# Antibody Fv mutations against an Actinomycetes lipocalin-like domain-containing protein

Target sequence: MTIVGEWDVLIKTPIGSLVVTYAFSPDEDGLRGTATLNGETMSLRDISVDGDTVTWQQSVTKPMRLNLEFDVIVTGDQLNGHSRAGRLPRSKVTGTRRG

Starting Fv, numbered sequentially along each chain: VH: QVQLPESGPRLVKPSETLSLTCSVSGESITNDYFMWTWIRQHPGKGLEWIGNIKFDGSTIYSPSLKTRLTISIDTSKNQFYLRLNSATAADTAVYYCARFGFNDDDDDDDDDDIMVWGQGTTVTVSS VL: DIVMTQSPLSLPVTPGEPASISCRSSQSHEDSDDFNYLDWYLQKPGQSPQLLIYLVSNRFSGVPDRFSGSGSGTYFTLKISRVEAEDVGVYYCMQLHGGRITFGQGTKVEIK

Backbone model:
Amino acid sequence: MTIVGEWDVLIKTPIGSLVVTYAFSPDEDGLRGTATLNGETMSLRDISVDGDTVTWQQSVTKPMRLNLEFDVIVTGDQLNGHSRAGRLPRSKVTGTRRG
Amino acid sequence: QVQLPESGPRLVKPSETLSLTCSVSGESITNDYFMWTWIRQHPGKGLEWIGNIKFDGSTIYSPSLKTRLTISIDTSKNQFYLRLNSATAADTAVYYCARFGFNDDDDDDDDDDIMVWGQGTTVTVSS
Amino acid sequence: DIVMTQSPLSLPVTPGEPASISCRSSQSHEDSDDFNYLDWYLQKPGQSPQLLIYLVSNRFSGVPDRFSGSGSGTYFTLKISRVEAEDVGVYYCMQLHGGRITFGQGTKVEIK
Repeated sequence: MTIVGEWDVLIKTPIGSLVVTYAFSPDEDGLRGTATLNGETMSLRDISVDGDTVTWQQSVTKPMRLNLEFDVIVTGDQLNGHSRAGRLPRSKVTGTRRG
Repeated sequence: QVQLPESGPRLVKPSETLSLTCSVSGESITNDYFMWTWIRQHPGKGLEWIGNIKFDGSTIYSPSLKTRLTISIDTSKNQFYLRLNSATAADTAVYYCARFGFNDDDDDDDDDDIMVWGQGTTVTVSS
Repeated sequence: DIVMTQSPLSLPVTPGEPASISCRSSQSHEDSDDFNYLDWYLQKPGQSPQLLIYLVSNRFSGVPDRFSGSGSGTYFTLKISRVEAEDVGVYYCMQLHGGRITFGQGTKVEIK
């Protein structure tokens, strides 16, 4: 499972960037994941793997709740893709595996 | 349709506490999607943000007002409140409550209420 | 302290002509921490402000397509392709950053 492990991820929005730590681990039902932003950790939902493509959902709650959908491609120690909150413009997502 | 009427005394004496209530109707205040916001507008001037509160009671305040400011919420009454201690004439303004957020959780694809404003209430601080 | 600076502060216009309003944020964009959000509002005479554009360039429901927003980094622009009489009022940019809201000073648009 190429996405298993910890990742430093940059999400580039049209007006700024977020730096988020992701952790993916095996679970009885496939994968479980967490995202840590500004010291707050939250669980990922609906993680799906199809070859090198990984998708999941997650919510951010500050300053208000937004539900994000992620679609990334994992290549070795890097991941690249995008996230989207509903109809809002897509945000570019890039990540590097932690050592 | 969501409405946010402001209420409270329209005349406040200097050094007393300015207190306002925002009564939310048409929507439950108990959700994660929104920040509940106070904004004011001094006579002939622009908009000034006062602070936000979420339904769980967590707040973020304007730094210039933080030492005098309390925003609180009562989810059972569907209301949130502004208290500004030690009022001066410089606090004379139209006060708005507002709701900020983006509820994209539903199946209706409805994003038309990202910011909803009350009608505003004028508060005068004078002897 | 983030400051939003609008230009011009007063904009007399002739109906049918284009108009442009700019907004500059004092926030540095190199250190992007949290979700950034920039809106444009119109306050018509005697009314509460109303949303025109959210997240830089997205027209709010019911807003005519003569309104458009653009920008990146610290500089943003609202354009009205053909001003109509109903467009008079005070226009504000607003930035949401780290849960804090900052308004520009406002641009008064009026018919000359």

All structures and binding outcomes described here were computed, not measured.

## Round 1: VH Asp32 to Ser, VH Asp110 to Asn, VL Leu96 to His

VH Asp32, in CDR-H1, held target Arg65 through packing, a salt bridge and a backbone hydrogen bond. VH Asp110 grazed target Arg87, and VL Leu96 grazed target Met64. The variant came out behind in the prediction and could not be placed reliably. Removing negative charge beside arginines may have contributed.

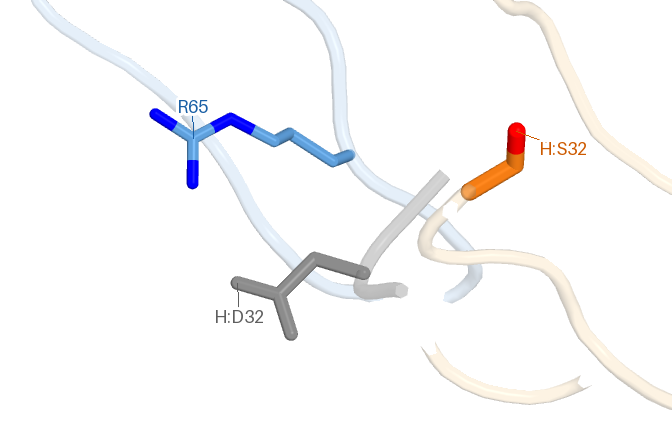
VH Asp32 to Ser beside target Arg65, with the old side chain gray, the new orange and the target blue. Here and below, any dashes link polar atoms that lie close in one sampled model; the text follows the consensus of the predictions, so the two can differ.

## Round 2: VH Asp32 to Glu, VL Val56 to Phe, VL Leu96 to Gln

The mutations replaced VH Asp32, partner of target Arg65; VL Val56, which lacked steady contact; and VL Leu96, at the edge of target Met64. Together they were predicted to diminish binding. No dependable pose emerged, and keeping the charge at VH 32 was not enough in this combination.

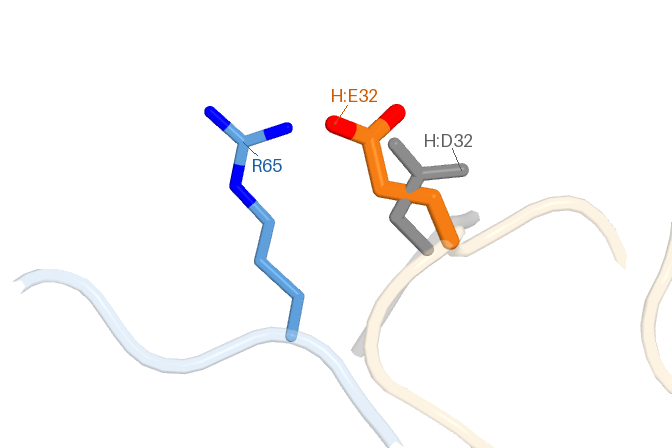
VH Asp32 to Glu beside target Arg65.

## Round 3: VH Asp104 to Lys, VL Tyr54 to Val, VL Val56 to Met

VH Asp104 hydrogen-bonded to the backbone of target Gly86, VL Tyr54 lay against target Leu88, and VL Val56 had no regular partner. The set was predicted to be damaging. The pose became uncertain, perhaps because lysine was unwelcome near target Arg87 or valine covered Leu88 poorly.

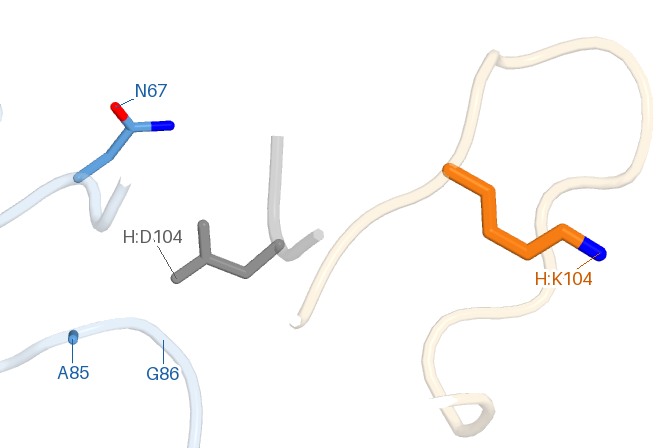
VH Asp104 to Lys near target Asn67, Ala85 and Gly86.

## Round 4: VH Phe34 to Pro, VH Asp104 to Glu

VH Phe34 made no lasting target contact, while VH Asp104 bonded to target Gly86. This pair fell behind the parent, still the starting Fv, in the prediction. With no convincing pose, distortion by proline and the longer reach of glutamate both remained possible causes.

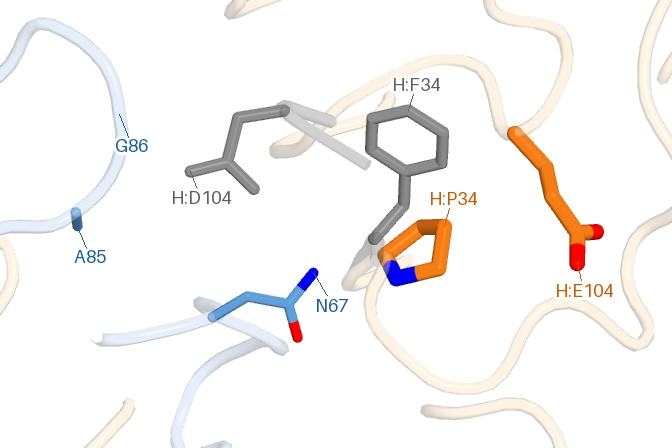
VH Phe34 to Pro and Asp104 to Glu, with target Asn67, Ala85 and Gly86.

## Round 5: VL Asp34 to Trp, VL Asn36 to Thr, VL Tyr54 to His

In CDR-L1, neither VL Asp34 nor Asn36 touched the target consistently; framework VL Tyr54 rested on target Leu88. The combination was predicted to boost binding greatly and became the parent.

In a shifted pose, VL Trp34 nestled among target Ile11, Leu18, Val20, Leu37, Met42, Val60 and Leu68, a hydrophobic cluster on the strands. VL Thr36 met target Ile15, VL His54 retained target Leu88, and VL Phe35 reached target Pro63 and Met64, while VH Asp104 released target Gly86. Burying an indole where a charged aspartate could contribute little was a plausible explanation, although the mutations were not separated.

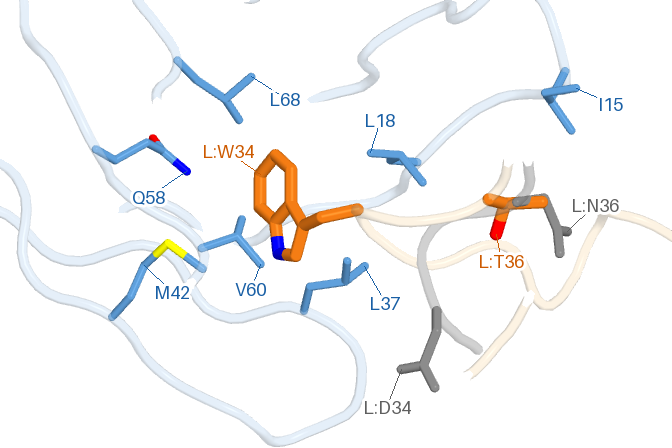
VL Asp34 to Trp and Asn36 to Thr among target Ile15, Leu18, Leu37, Met42, Val60 and Leu68.

## Round 6: VH Phe34 to Pro

VH Phe34 now brushed target Met64. Proline was predicted to be severely damaging, and the Fv had no well-defined placement. So faint a contact suggested a structural cause: proline lacks an amide hydrogen and restricts the backbone, possibly disturbing neighbouring VH Tyr33 and Met35.

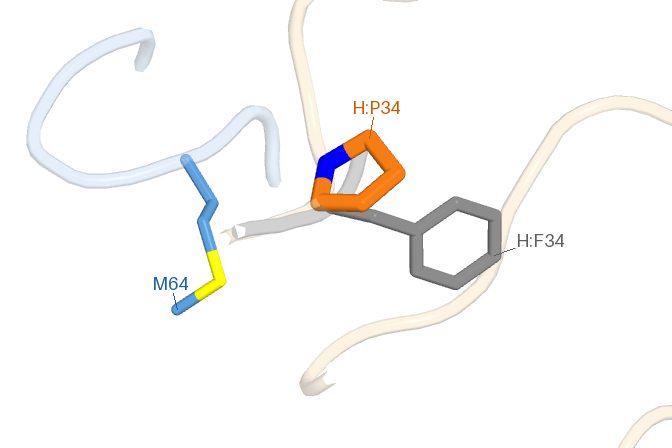
VH Phe34 to Pro near target Met64.

## Round 7: VL Trp34 to Leu

VL Trp34 occupied the target's hydrophobic cluster. With leucine, the design came out far behind in the prediction and lacked a reliable pose. Hydrophobicity alone thus appeared insufficient; the broad indole was probably needed to span the site.

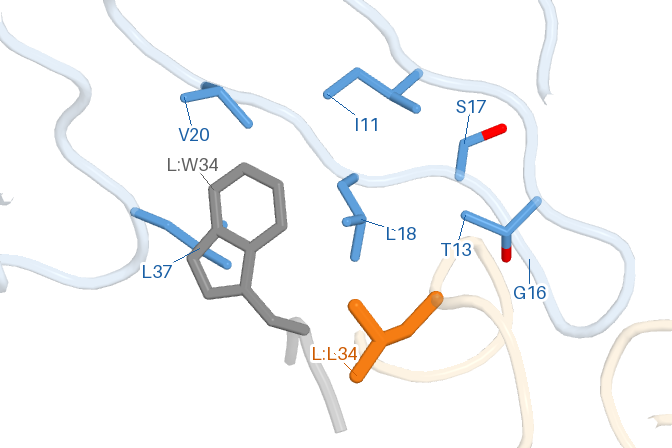
VL Trp34 to Leu near target Ile11, Leu18, Val20 and Leu37.

## Round 8: VH Asp105 to Asn, VL Gly99 to Asp

VH Asp105 had no steady partner, and VL Gly99, in CDR-L3, skimmed target Pro63. The mutations were predicted to diminish binding sharply. VH Asn105 remained unengaged, and VL Asp99 formed a salt bridge with target Arg87, but in a different pose. The parent's arrangement may have had no room for a side chain at VL 99.

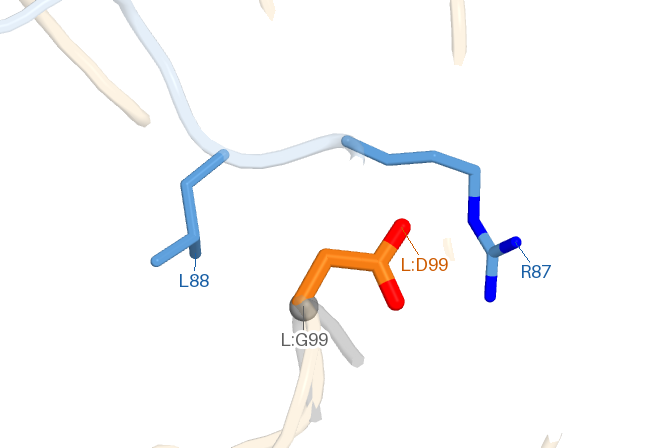
VL Gly99 to Asp with target Arg87 and Leu88.

## Round 9: VH Phe102 to Tyr, VL Phe35 to Gly

VH Phe102 leaned on target Arg87 and Leu88, while VL Phe35 covered target Val60 and the stretch from Pro63 to Leu66. The prediction put this variant far behind. The pose moved, and neither new residue kept steady contact. Deleting one ring and adding a hydroxyl to the other could each have disrupted nonpolar packing.

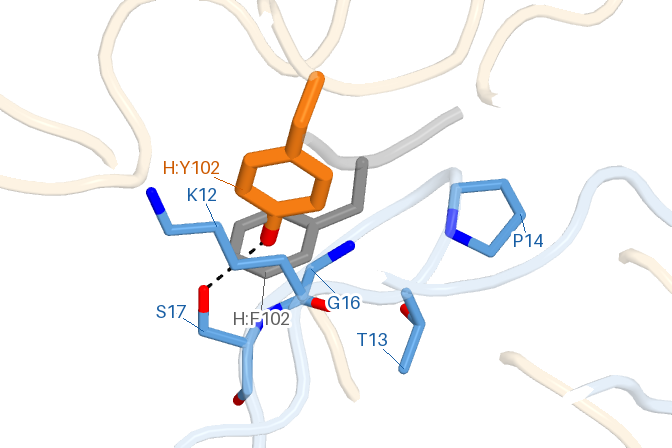
VH Phe102 to Tyr with target Lys12, Thr13 and Pro14.

## Round 10: VH Tyr33 to Val, VL Tyr37 to Asp

VH Tyr33 lay along target Arg65 and hydrogen-bonded to target Asn67; VL Tyr37 lightly touched target Ile15 and Leu66. Replacing both was predicted to be highly damaging. No trustworthy pose remained. Valine could not supply tyrosine's hydrogen bond, and aspartate probably suited its hydrophobic surroundings poorly.

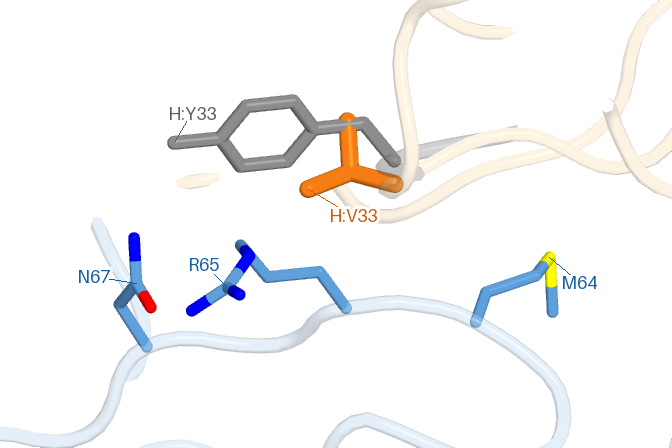
VH Tyr33 to Val near target Met64, Arg65 and Asn67.

## Round 11: VH Tyr33 to Asn, VL Leu38 to Tyr

VH Tyr33 engaged target Arg65 and Asn67, and VL Leu38 sat against target Ile15. These mutations were predicted to diminish binding. VL Tyr38 kept its target contact, but VH Asn33 only grazed target Met64 and Arg65. Like valine, asparagine may have been too short, although neither was tested alone.

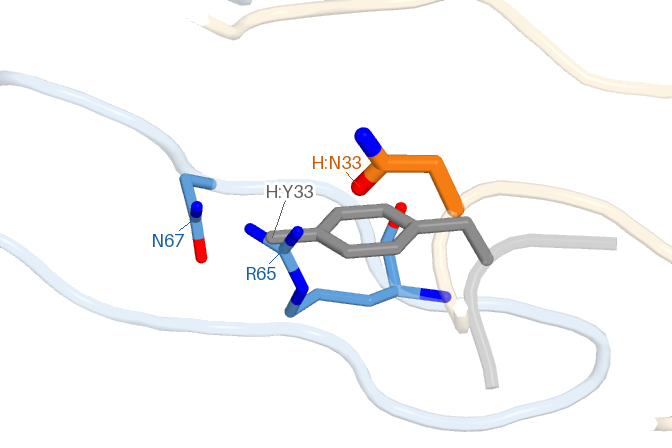
VH Tyr33 to Asn beside target Arg65 and Asn67.

## Round 12: VH Phe100 to Met, VH Gly101 to Trp

In CDR-H3, VH Phe100 pressed on target Met64, which VH Gly101 only skimmed. The variant finished far behind in the prediction, without a settled pose. Tryptophan may have crowded the loop, or flexible methionine may have been a poor substitute for a flat ring.

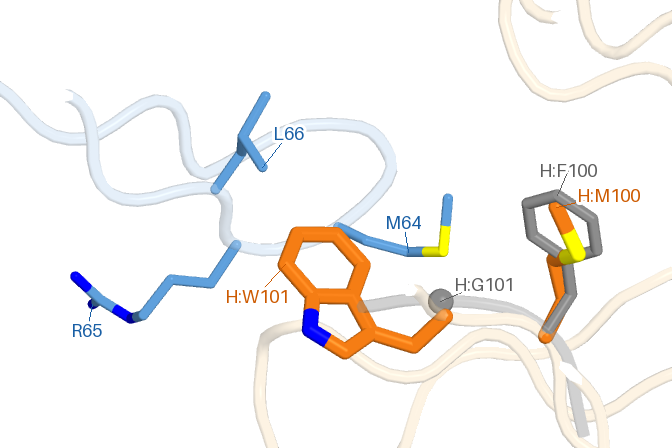
VH Phe100 to Met and Gly101 to Trp near target Met64, Arg65 and Leu66.

## Round 13: VH Lys54 to Gln, VH Phe100 to Tyr

VH Lys54, in CDR-H2, hydrogen-bonded to the backbone of target Thr61 and Pro63 and packed against that proline; VH Phe100 contacted target Met64. The pair was predicted to be advantageous and was carried forward.

VH Gln54 kept the bond to target Pro63, VH Tyr100 stayed on target Met64, and VH Asp105 gained a hydrogen bond to target Asn67. Neutral glutamine may have eased repulsion from target Lys62 while tyrosine preserved aromatic packing, but their contributions were not separable.

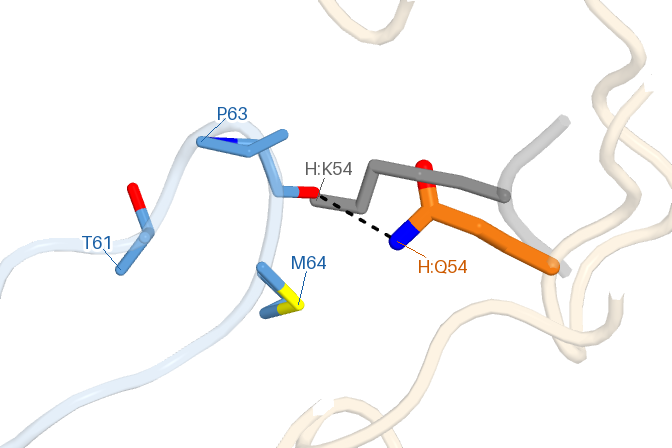
VH Lys54 to Gln beside target Thr61, Pro63 and Met64.

## Round 14: VL Val56 to Ile

VL Val56, in CDR-L2, rested on target Pro14 and Ile15. Isoleucine was predicted to be tolerated, leaving binding about level, and the parent was retained. It touched the same residues, suggesting that the extra carbon found little more surface to bury.

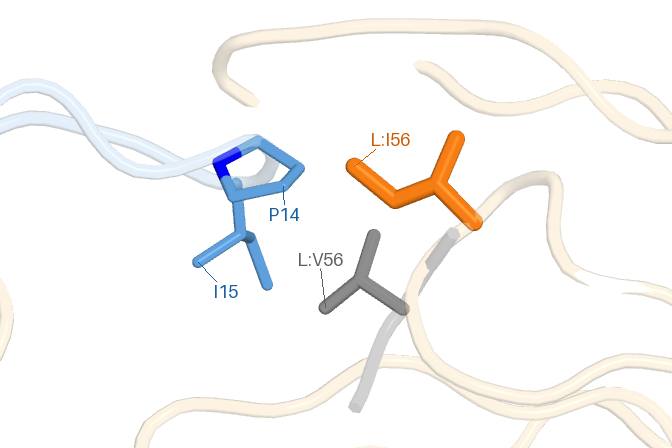
VL Val56 to Ile against target Pro14 and Ile15.

## Round 15: VL Trp34 to Glu, VL Thr36 to Asn

VL Trp34 filled the hydrophobic cluster, now also touching target Ala35 and Gln58, and VL Thr36 contacted target Ile15. The mutations were predicted to diminish binding greatly. In a shifted pose, VL Glu34 lay against target Lys12 and formed a salt bridge with target Lys92, while VL Asn36 grazed target Lys12. The ion pair apparently could not compensate for the vacated cluster.

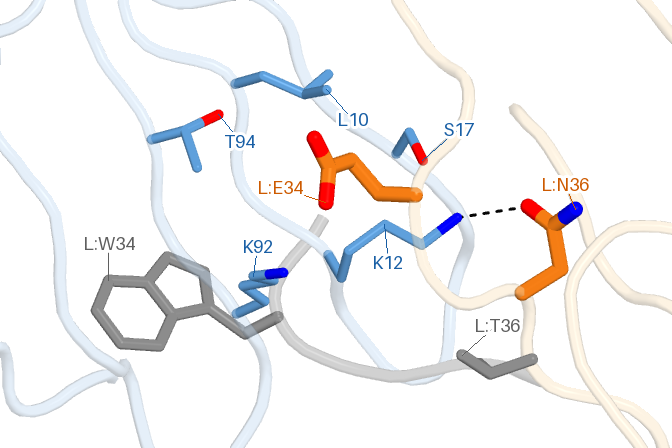
VL Trp34 to Glu and Thr36 to Asn near target Lys12, Ser17 and Lys92.

## Round 16: VL Thr36 to Asn

VL Thr36 abutted target Ile15. Restoring asparagine alone came out ahead in the prediction and was kept, implicating VL Glu34 in the preceding loss.

VL Asn36 still touched target Ile15. VH Gln54 gained hydrogen bonds to target Thr61 and Lys62, but these had also appeared in rounds 14 and 15, so the contacts did not explain the improvement.

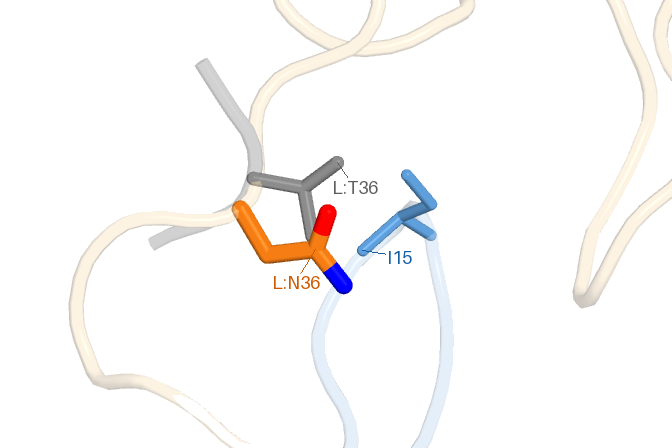
VL Thr36 to Asn beside target Ile15.

## The resulting design

The round 16 design was best overall, far ahead of the start in predicted binding and with a confidently modelled interface. It carried VH Lys54 to Gln, VH Phe100 to Tyr, VL Asp34 to Trp and VL Tyr54 to His.

Final sequence: VH: QVQLPESGPRLVKPSETLSLTCSVSGESITNDYFMWTWIRQHPGKGLEWIGNIQFDGSTIYSPSLKTRLTISIDTSKNQFYLRLNSATAADTAVYYCARYGFNDDDDDDDDDDIMVWGQGTTVTVSS VL: DIVMTQSPLSLPVTPGEPASISCRSSQSHEDSDWFNYLDWYLQKPGQSPQLLIHLVSNRFSGVPDRFSGSGSGTYFTLKISRVEAEDVGVYYCMQLHGGRITFGQGTKVEIK

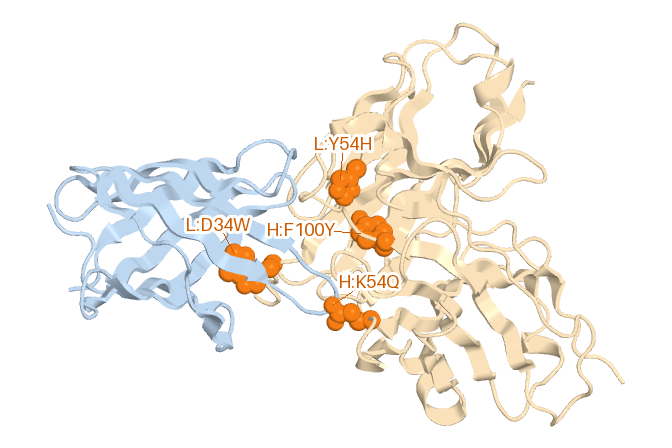
The final complex, with the target pale blue, the Fv pale orange and side chains differing from the start as orange spheres.

## What the target wants from a binder

Above all, the predictions favored a large aromatic side chain, VL Trp34, in the target's hydrophobic cluster around Leu18, Leu37 and Val60. They also favored rings at VL 35, VH 100 and VH 33 along the target's Pro63 to Asn67 stretch, and at VH 102 against target Arg87, though these were only changed alongside other mutations. In the favored model, VH Asp32 and Asp109 paired with target Arg65 and Arg87, neutral VH Gln54 bonded to target Thr61 and Lys62, and VL Asn36 and Val56 flanked target Ile15.

The predictions disfavored smaller or charged residues at VL 34, proline at VH 34, and combinations that removed interface rings or enlarged the glycines at VH 101 and VL 99. New salt bridges brought no predicted benefit when they came with a displaced pose.